# Mutating a nanobody against a bacterial EthD domain protein

The target is a bacterial EthD domain-containing protein: MIVLSVLYPKSAGSRFDYEYYLTKHMPLAAARFSSMTKSTVMRGVSAPDGSAAAYEVITLLEFPSAEALAADMAAHGAEVTGDVANATDIQPVLQISEVVEPQGNSLDL

The starting binder is a 115-residue nanobody (VHH): QLQLVESGGGLVQAGGSMRLSCAASRNFRPLLMGWHRQAPGKQRELVAKIAMIFPDYADSVKGRFTISRDNTKNTVYLQMNSLKVEDTAVYYCAAKVYRRGDYYWGQGTQVTVSS

This is the structural model for those sequences.
């Protein structure tokens, strides 16, 4: 399973339109990225010590394979990524990750 | 406020190459930047755009033109190869900023392709 992480770093004066992002941008992404199996949008609350969150929003997009992700990004990446400018002035950081299972994470007790 | 300054342009023979540059004001980092062109007697048309690292091209320039961007210089480039007489136009840099559907435009630079 492949995850595209879209990280929106929080900075002084940055803006994020949650209504647009949740009701316009994310539905656009779902309509275009036909291979995407799940999306998760997380709003930054704080660091564990109560200080400001490092990220305003973290979005996770799940794909069945790197090939499926690459095809959707090649076909639709410019349109979907360009639409982010309607929601925020934050430059997102993108990372592709593979889900890995930690040893001993199963119920073996 | 956002200011866009184009450079490059001029006269080139068909089959030749040229690179256009567009620098954005230092205080702005537009997510979406691009190039449009307007030939005499025609409407302005999209040539290429880049959203972060994701380029998109008009069909008429695919495989010949490459858009790229240097965030350290806040600059977008258009590398134009295999130029045709039909590519003759005024080329405009464009950028989109948050909360508006509006584009900001540069002043334009003339590209003339001679046979």
């Amino acid at each position: 399973m492949i995850v595209l992480s879209v990280l929106y770093p929080k900075s002084a004066g940055s803006r994020f339109d949650y209504e647009y992002y949740l009701t316009k941008h994310m539905p656009l992404a779902a309509a275009r990225f036909s291979s995407m199996t799940k999306s998760t949008v997380m709003r930054g609350v704080s660091a564990p010590d109560g200080s400001a969150a490092a990220y305003e929003v973290i979005t996770l997009l799940e794909f069945p394979s790197a090939e499926a992700l690459a095809a959707d990004m090649a076909a639709h990446g410019a349109e979907v990524t360009g639409d982010v400018a309607n929601a925020t002035d934050i430059q997102p950081v993108l990372q592709i990750s593979e889900v890995v299972e930690p040893q001993g994470n199963s119920l073996d007790l | 406020q956002l200011q866009l300054v184009e450079s490059g342009g001029g006269l080139v023979q068909a089959g030749g190459s040229m690179r256009l540059s567009c620098a954005a004001s230092r205080n702005f980092r537009p997510l979406l930047m691009g190039w449009h062109r307007q030939a005499p007697g025609k409407q302005r048309e999209l040539v290429a755009k880049i959203a972060m690292i994701f380029p998109d091209y008009a069909d008429s320039v695919k495989g010949r033109f490459t858009i790229s961007r240097d965030n350290t210089k806040n600059t977008v480039y258009l590398q134009m190869n295999s130029l045709k007489v039909e590519d003759t136009a005024v080329y405009y840099c464009a950028a989109k900023v948050y909360r508006r559907g509006d584009y900001y435009w540069g002043q334009g630079t003339q590209v003339t392709v001679s046979s």

The site centres on a largely helical stretch of the target from M73 to A87, rich in alanine and glycine. Around it lie helix residue Y20, strand residue L94, and loop residues R15, D17, T88, D89, Q91 and P92.

Every structure and binding change here is a computational prediction, not an experimental observation. Each step mutates the incumbent, meaning the best design so far. Mutations are always in the binder, and numbering runs sequentially along each chain rather than by an antibody scheme.

## Step 1: L31W/Y98F

L31W enlarges a CDR1 side chain, and Y98F removes a hydroxyl in CDR3. The start cannot be placed reliably on the target, so its contacts are unknown. The verdict on the pair is reduced predicted binding. The variant's placement is also uncertain, leaving the loss unexplained, and the start remains the incumbent.

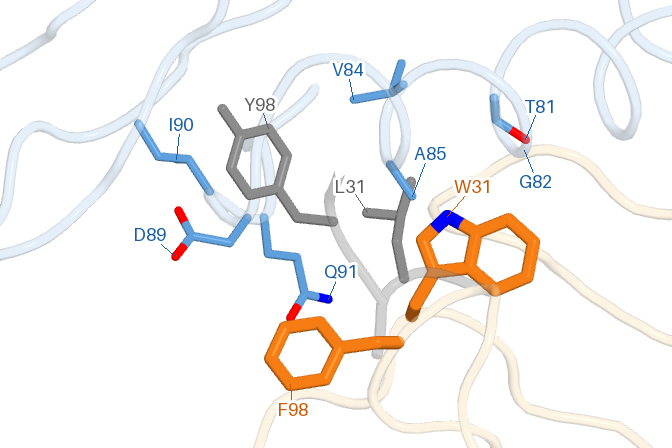
L31W/Y98F, with old side chains in gray, new ones in orange, and target residues including T81, V84 and D89 in blue. Only one of the repeated predictions is pictured each time, with dashes for its possible hydrogen bonds; some don't hold up in repeat predictions, and the text doesn't count them.

## Step 2: P55T

P55T replaces a CDR2 proline whose contacts are likewise unknown. Against the incumbent, it is predicted to bind more strongly. The complex now has a well-defined arrangement, in which T55 only grazes target A78. With so little contact, the benefit may come from freeing the backbone of proline's constraint. P55T is carried forward.

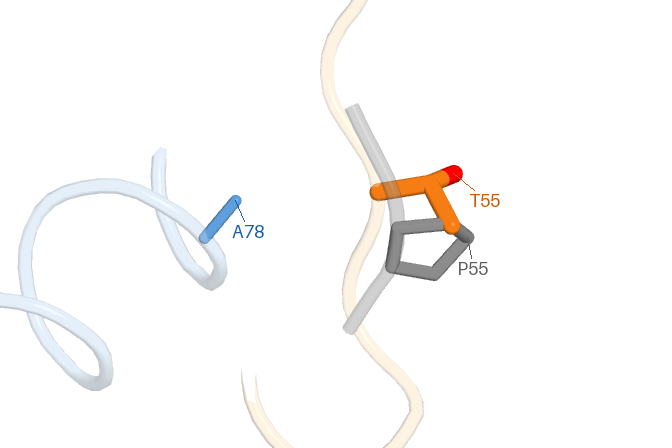
P55T beside target A78.

## Step 3: Y98F

Binder Y98 lies against target R15, D17 and N86 through D89. If we introduce Y98F alone, predicted binding holds about steady. Phenylalanine keeps the same partners, suggesting that the hydroxyl is dispensable. A close approach of like charges, binder R99 and target R15, also disappears without evident benefit. The incumbent keeps tyrosine.

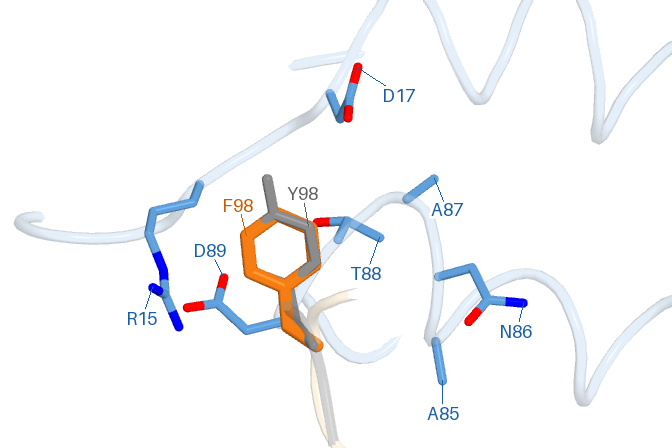
Y98F among target R15, D17 and A85 through D89.

## Step 4: F54W/G101R

In CDR2, F54 covers target M73, G77, A78, T81 and L94, while G101 in CDR3 has no lasting contact. With F54W/G101R, predicted affinity goes up sharply, and both mutations are kept.

W54 covers the same residues, R101 finds no steady partner, and binder A51 now meets target A78. The larger indole plausibly fills more of the space left by the target's small G77 and A78. The mutations arrive together, however, so neither can claim the gain alone.

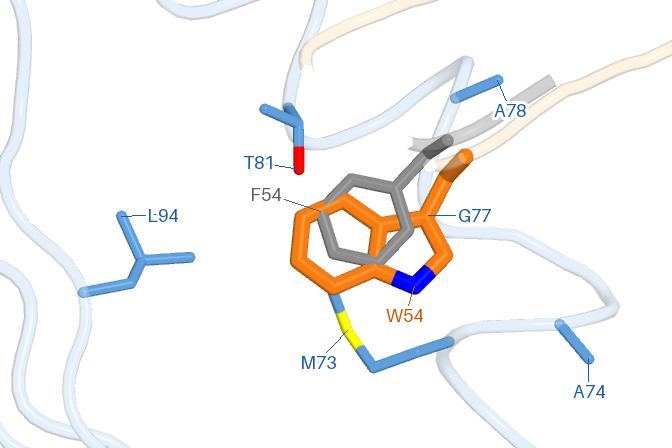
F54W with target M73, G77, A78, T81 and L94.

## Step 5: L31D

Binder L31 rests on target T81, V84 and P92, and L31D substitutes a carboxylate of similar size. The variant's predicted affinity falls steeply, and no dependable complex emerges. Burying a charge on this mostly nonpolar patch would probably cost hydration with little in return.

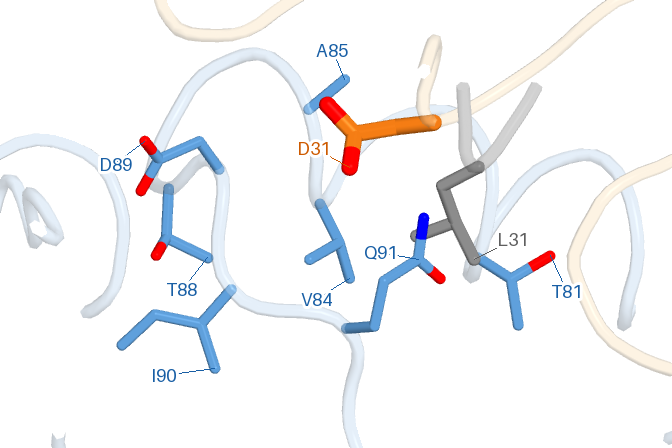
L31D near target T81, V84, A85 and Q91.

## Step 6: Y98R/R99Y

Y98R/R99Y swaps two CDR3 neighbours. Y98 lies across target R15, D17 and N86 through D89, with a main-chain hydrogen bond to the backbone of target A85, while R99 touches target R15. The computed verdict is greatly reduced binding. The variant has no trustworthy placement. Losing the ring at 98 is a plausible cause, though the swap does not isolate it.

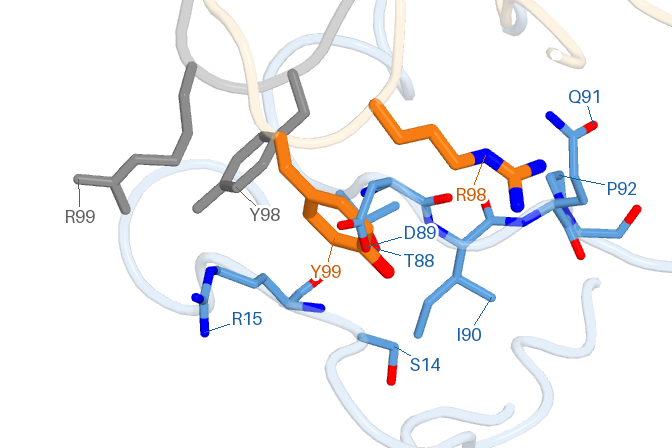
Y98R/R99Y overlaid on the incumbent's pose, near target R15, T88, D89 and Q91.

## Step 7: L32F

L32F puts an aromatic ring in CDR1 where leucine touches target G82. Compared with the incumbent, modelled binding is far weaker, and the binder's position becomes uncertain. Glycine lets a partner come close to the helix backbone, and a rigid ring may not fit where leucine does.

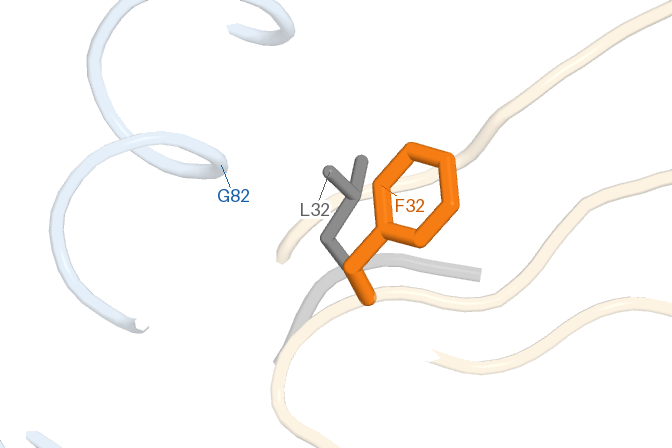
L32F beside target G82.

## Step 8: Y98I

Y98I trades the ring lying along target R15, D17 and N86 through D89 for a branched aliphatic group. If we make this mutation, the prediction is much looser binding, with no settled complex. Since phenylalanine is tolerated in step 3, this position appears to need a flat aromatic surface more than hydrophobicity alone.

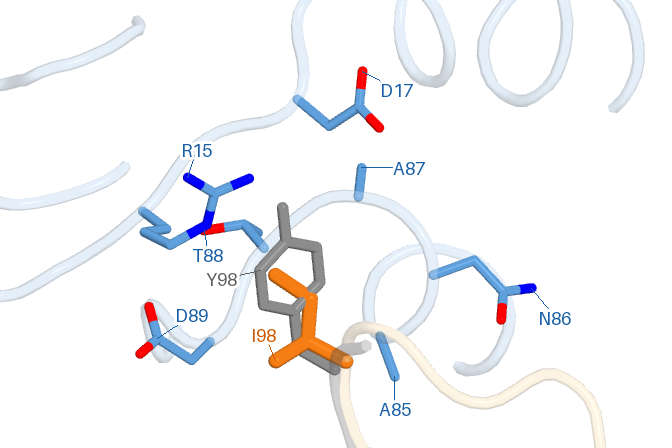
Y98I with target R15, D17 and A85 through D89.

## Step 9: W54Y

W54Y offers a smaller, more polar ring where tryptophan covers target M73, G77, A78, T81 and L94. Predicted affinity goes down. Y54 reaches the same residues, but binder L31 loses target T81 and binder A51 loses target A78. Tryptophan's bulk may therefore help seat other parts of the interface, and W54 stays.

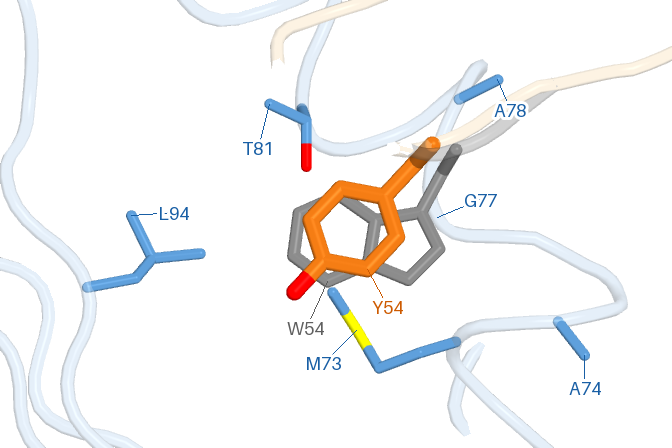
W54Y against target M73, G77, A78, T81 and L94.

## Step 10: R29D/A51L

R29D reverses a CDR1 charge at a residue whose backbone hydrogen-bonds to target Q91. A51L enlarges a CDR2 side chain tucked against target A78 and T81. The variant's computed affinity decreases greatly, and its contacts cannot be assigned. Leucine may crowd the helix, but the charge reversal could also contribute.

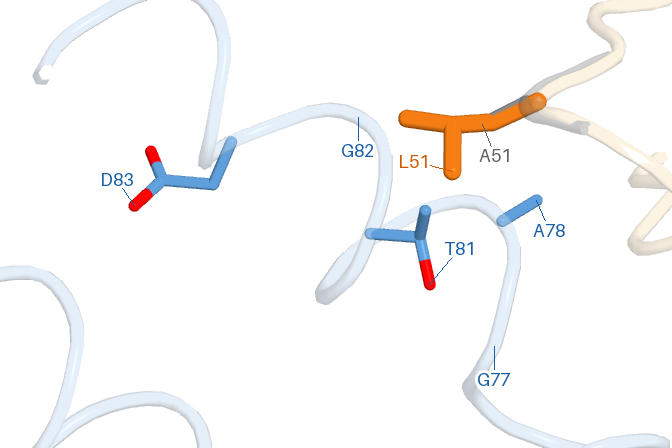
A51L overlaid on the incumbent's pose, near target A78, T81 and G82.

## Step 11: R99D

Binder R99 sits against target R15, and R99D turns that like-charge pair into opposite charges. The verdict is essentially unchanged predicted binding. The short aspartate hardly reaches R15, so lost packing may offset any relief from repulsion. The incumbent stands.

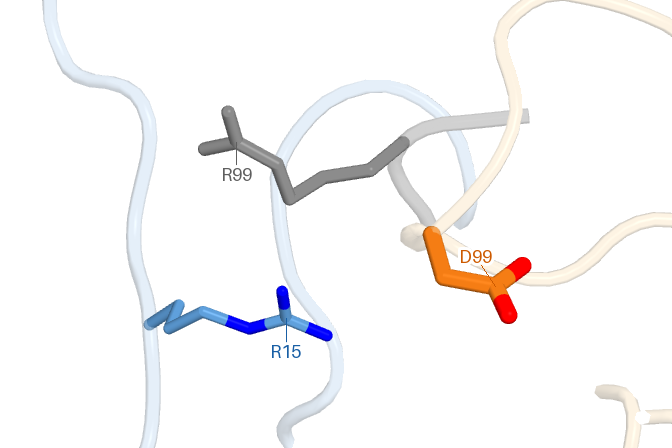
R99D beside target R15.

## Step 12: L31T/W54L

L31T/W54L shrinks both the leucine on target T81, V84 and P92 and the tryptophan on the patch around target M73 and L94. Against the incumbent, expected binding is far weaker. No clear binding arrangement remains. Reduced nonpolar coverage is a likely reason, although the loss cannot be divided between the mutations.

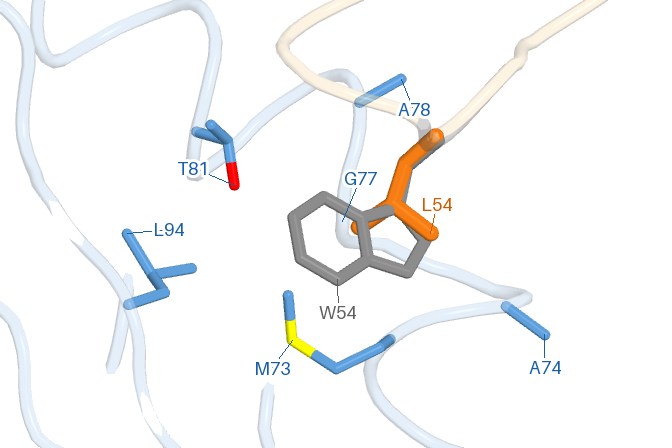
W54L overlaid on the incumbent's pose, with target M73, G77, A78, T81 and L94.

## Step 13: M52L/W54F

In CDR2, M52 touches target T81 and L94, sharing part of the patch under binder W54. If we introduce M52L/W54F, modelled binding loosens. Both new residues keep their predecessors' partners, and binder L31 even gains target A85, so the contacts do not explain the loss. A less snug fit at either position is possible.

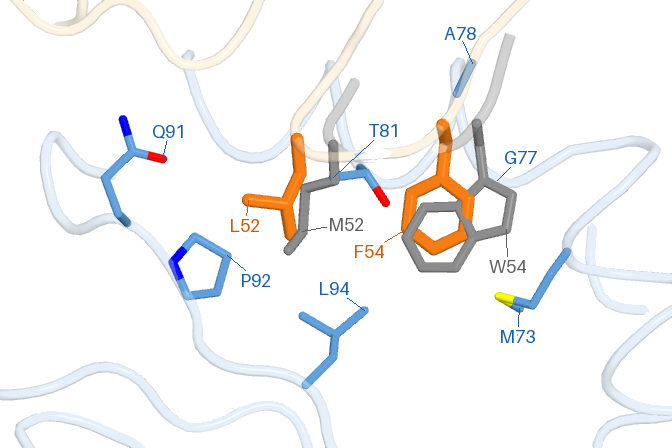
M52L/W54F with target M73, A78, T81, P92 and L94.

## Step 14: A51L/T55D

A51L/T55D adds bulk where alanine meets target A78 and T81, and charge where threonine brushes target A74 and A78. Predicted affinity drops sharply, and the binder has no reliable position. Both variants containing A51L fare badly, which fits a cramped space at 51, but neither tests it alone.

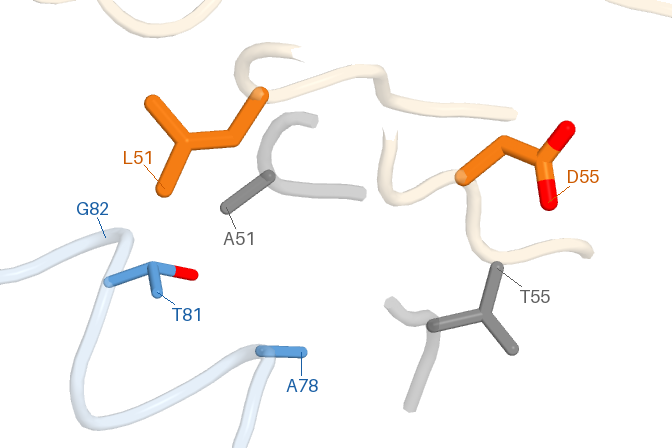
A51L/T55D near target A78, T81 and G82.

## Step 15: L32Y

L32Y replaces the leucine on target G82 with a hydroxyl-bearing ring. The variant's predicted affinity decreases greatly. Y32 still touches G82, so keeping the contact is not enough. Together with L32F, this suggests that an aromatic ring is the wrong size or shape for this spot.

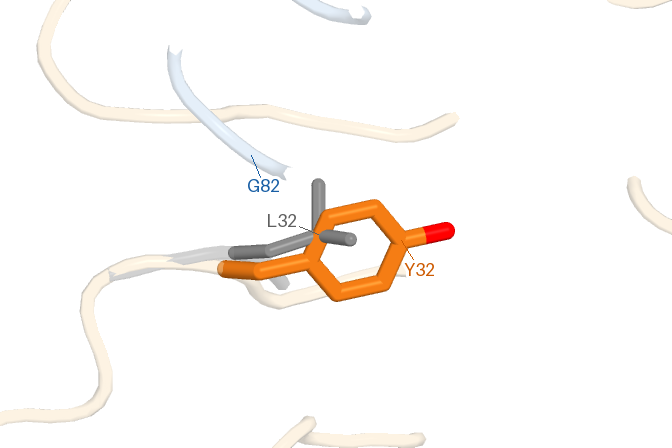
L32Y beside target G82.

## Step 16: M52V

M52V shortens the flexible side chain that reaches target T81 and L94. The computed verdict is much reduced binding. V52 retains target L94 but loses T81, and the backbone of binder R29 no longer bonds to target Q91. Short, branched valine probably lacks the reach and may shift how the binder sits.

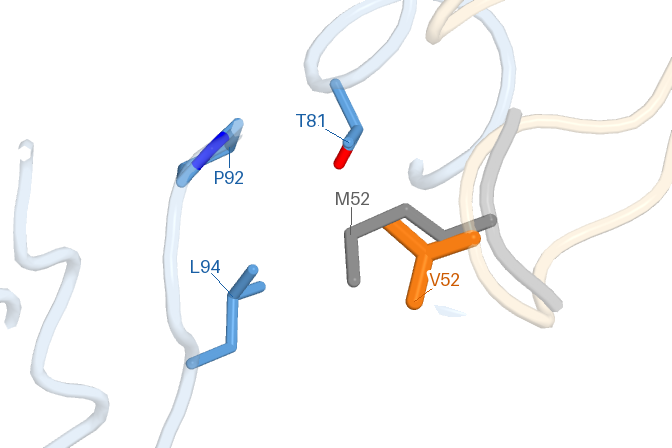
M52V with target T81, P92 and L94.

## Step 17: R99P

R99P removes the positive side chain lying against target R15 and restricts the CDR3 backbone. Against the incumbent, predicted binding is stronger, and the mutation is kept.

P99 only skims R15, but binder R101 now forms a salt bridge with target D17 and leans on target Y20, while binder K49 reaches target A78. Because R99D also removes the like charge without a gain, relief of repulsion seems insufficient by itself. Proline more likely favors a loop shape that presents R101 to the target.

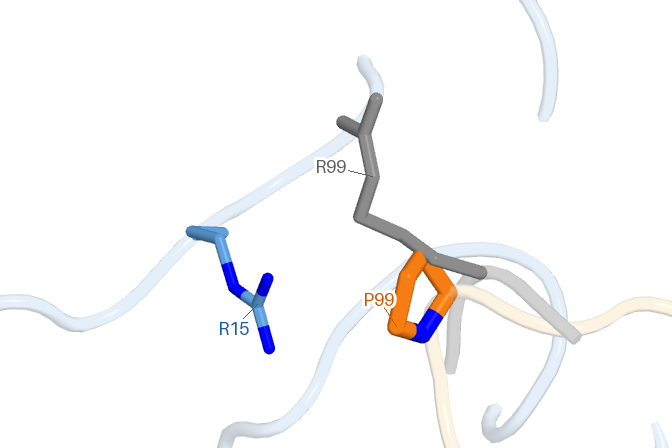
R99P beside target R15.

## The resulting design

The best design overall carries F54W/P55T/R99P/G101R and is predicted to bind far better than the start, with a confidently modelled interface.

Its sequence is: QLQLVESGGGLVQAGGSMRLSCAASRNFRPLLMGWHRQAPGKQRELVAKIAMIWTDYADSVKGRFTISRDNTKNTVYLQMNSLKVEDTAVYYCAAKVYPRRDYYWGQGTQVTVSS

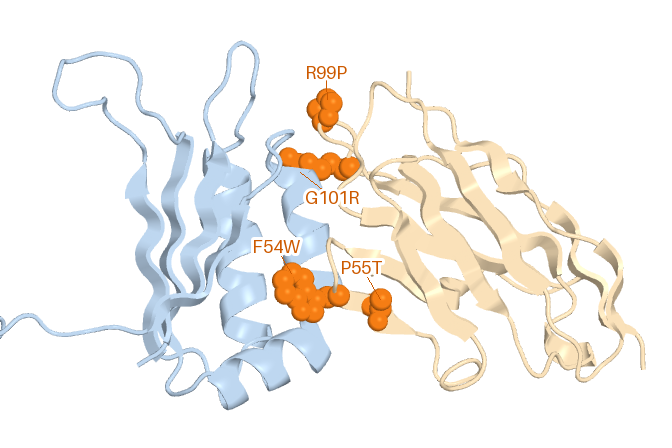
The whole complex, with the target in pale blue, the binder in pale orange, and the F54W/P55T/R99P/G101R side chains as orange spheres.

## What this target wants from a binder

The predictions favor closely fitted nonpolar side chains along the target helix. Binder position 54 does best with tryptophan, lying over target G77 and A78 and reaching M73 and L94. Beside it, they favor methionine's reach at 52 and, less certainly, a small residue at 51. Leucine suits both 31, on target T81, V84 and P92, and 32, on target G82.

In CDR3, they favor an aromatic ring at 98, either tyrosine or phenylalanine, and proline at 99 alongside an arginine at 101 that pairs with target D17 and hydrogen-bonds to the backbone of target N86. Positions with little contact matter too, probably through backbone shape: proline is preferred at 99, whereas threonine outranks it at 55. The binder's R29 backbone, K49 and K96 complete the modelled interface at target Q91, A78 and A85, respectively, though none is tested alone.

The predictions argue against a negative charge at 31, aromatic rings at 32, a short branched residue at 52, smaller side chains at 54, and losing the ring at 98.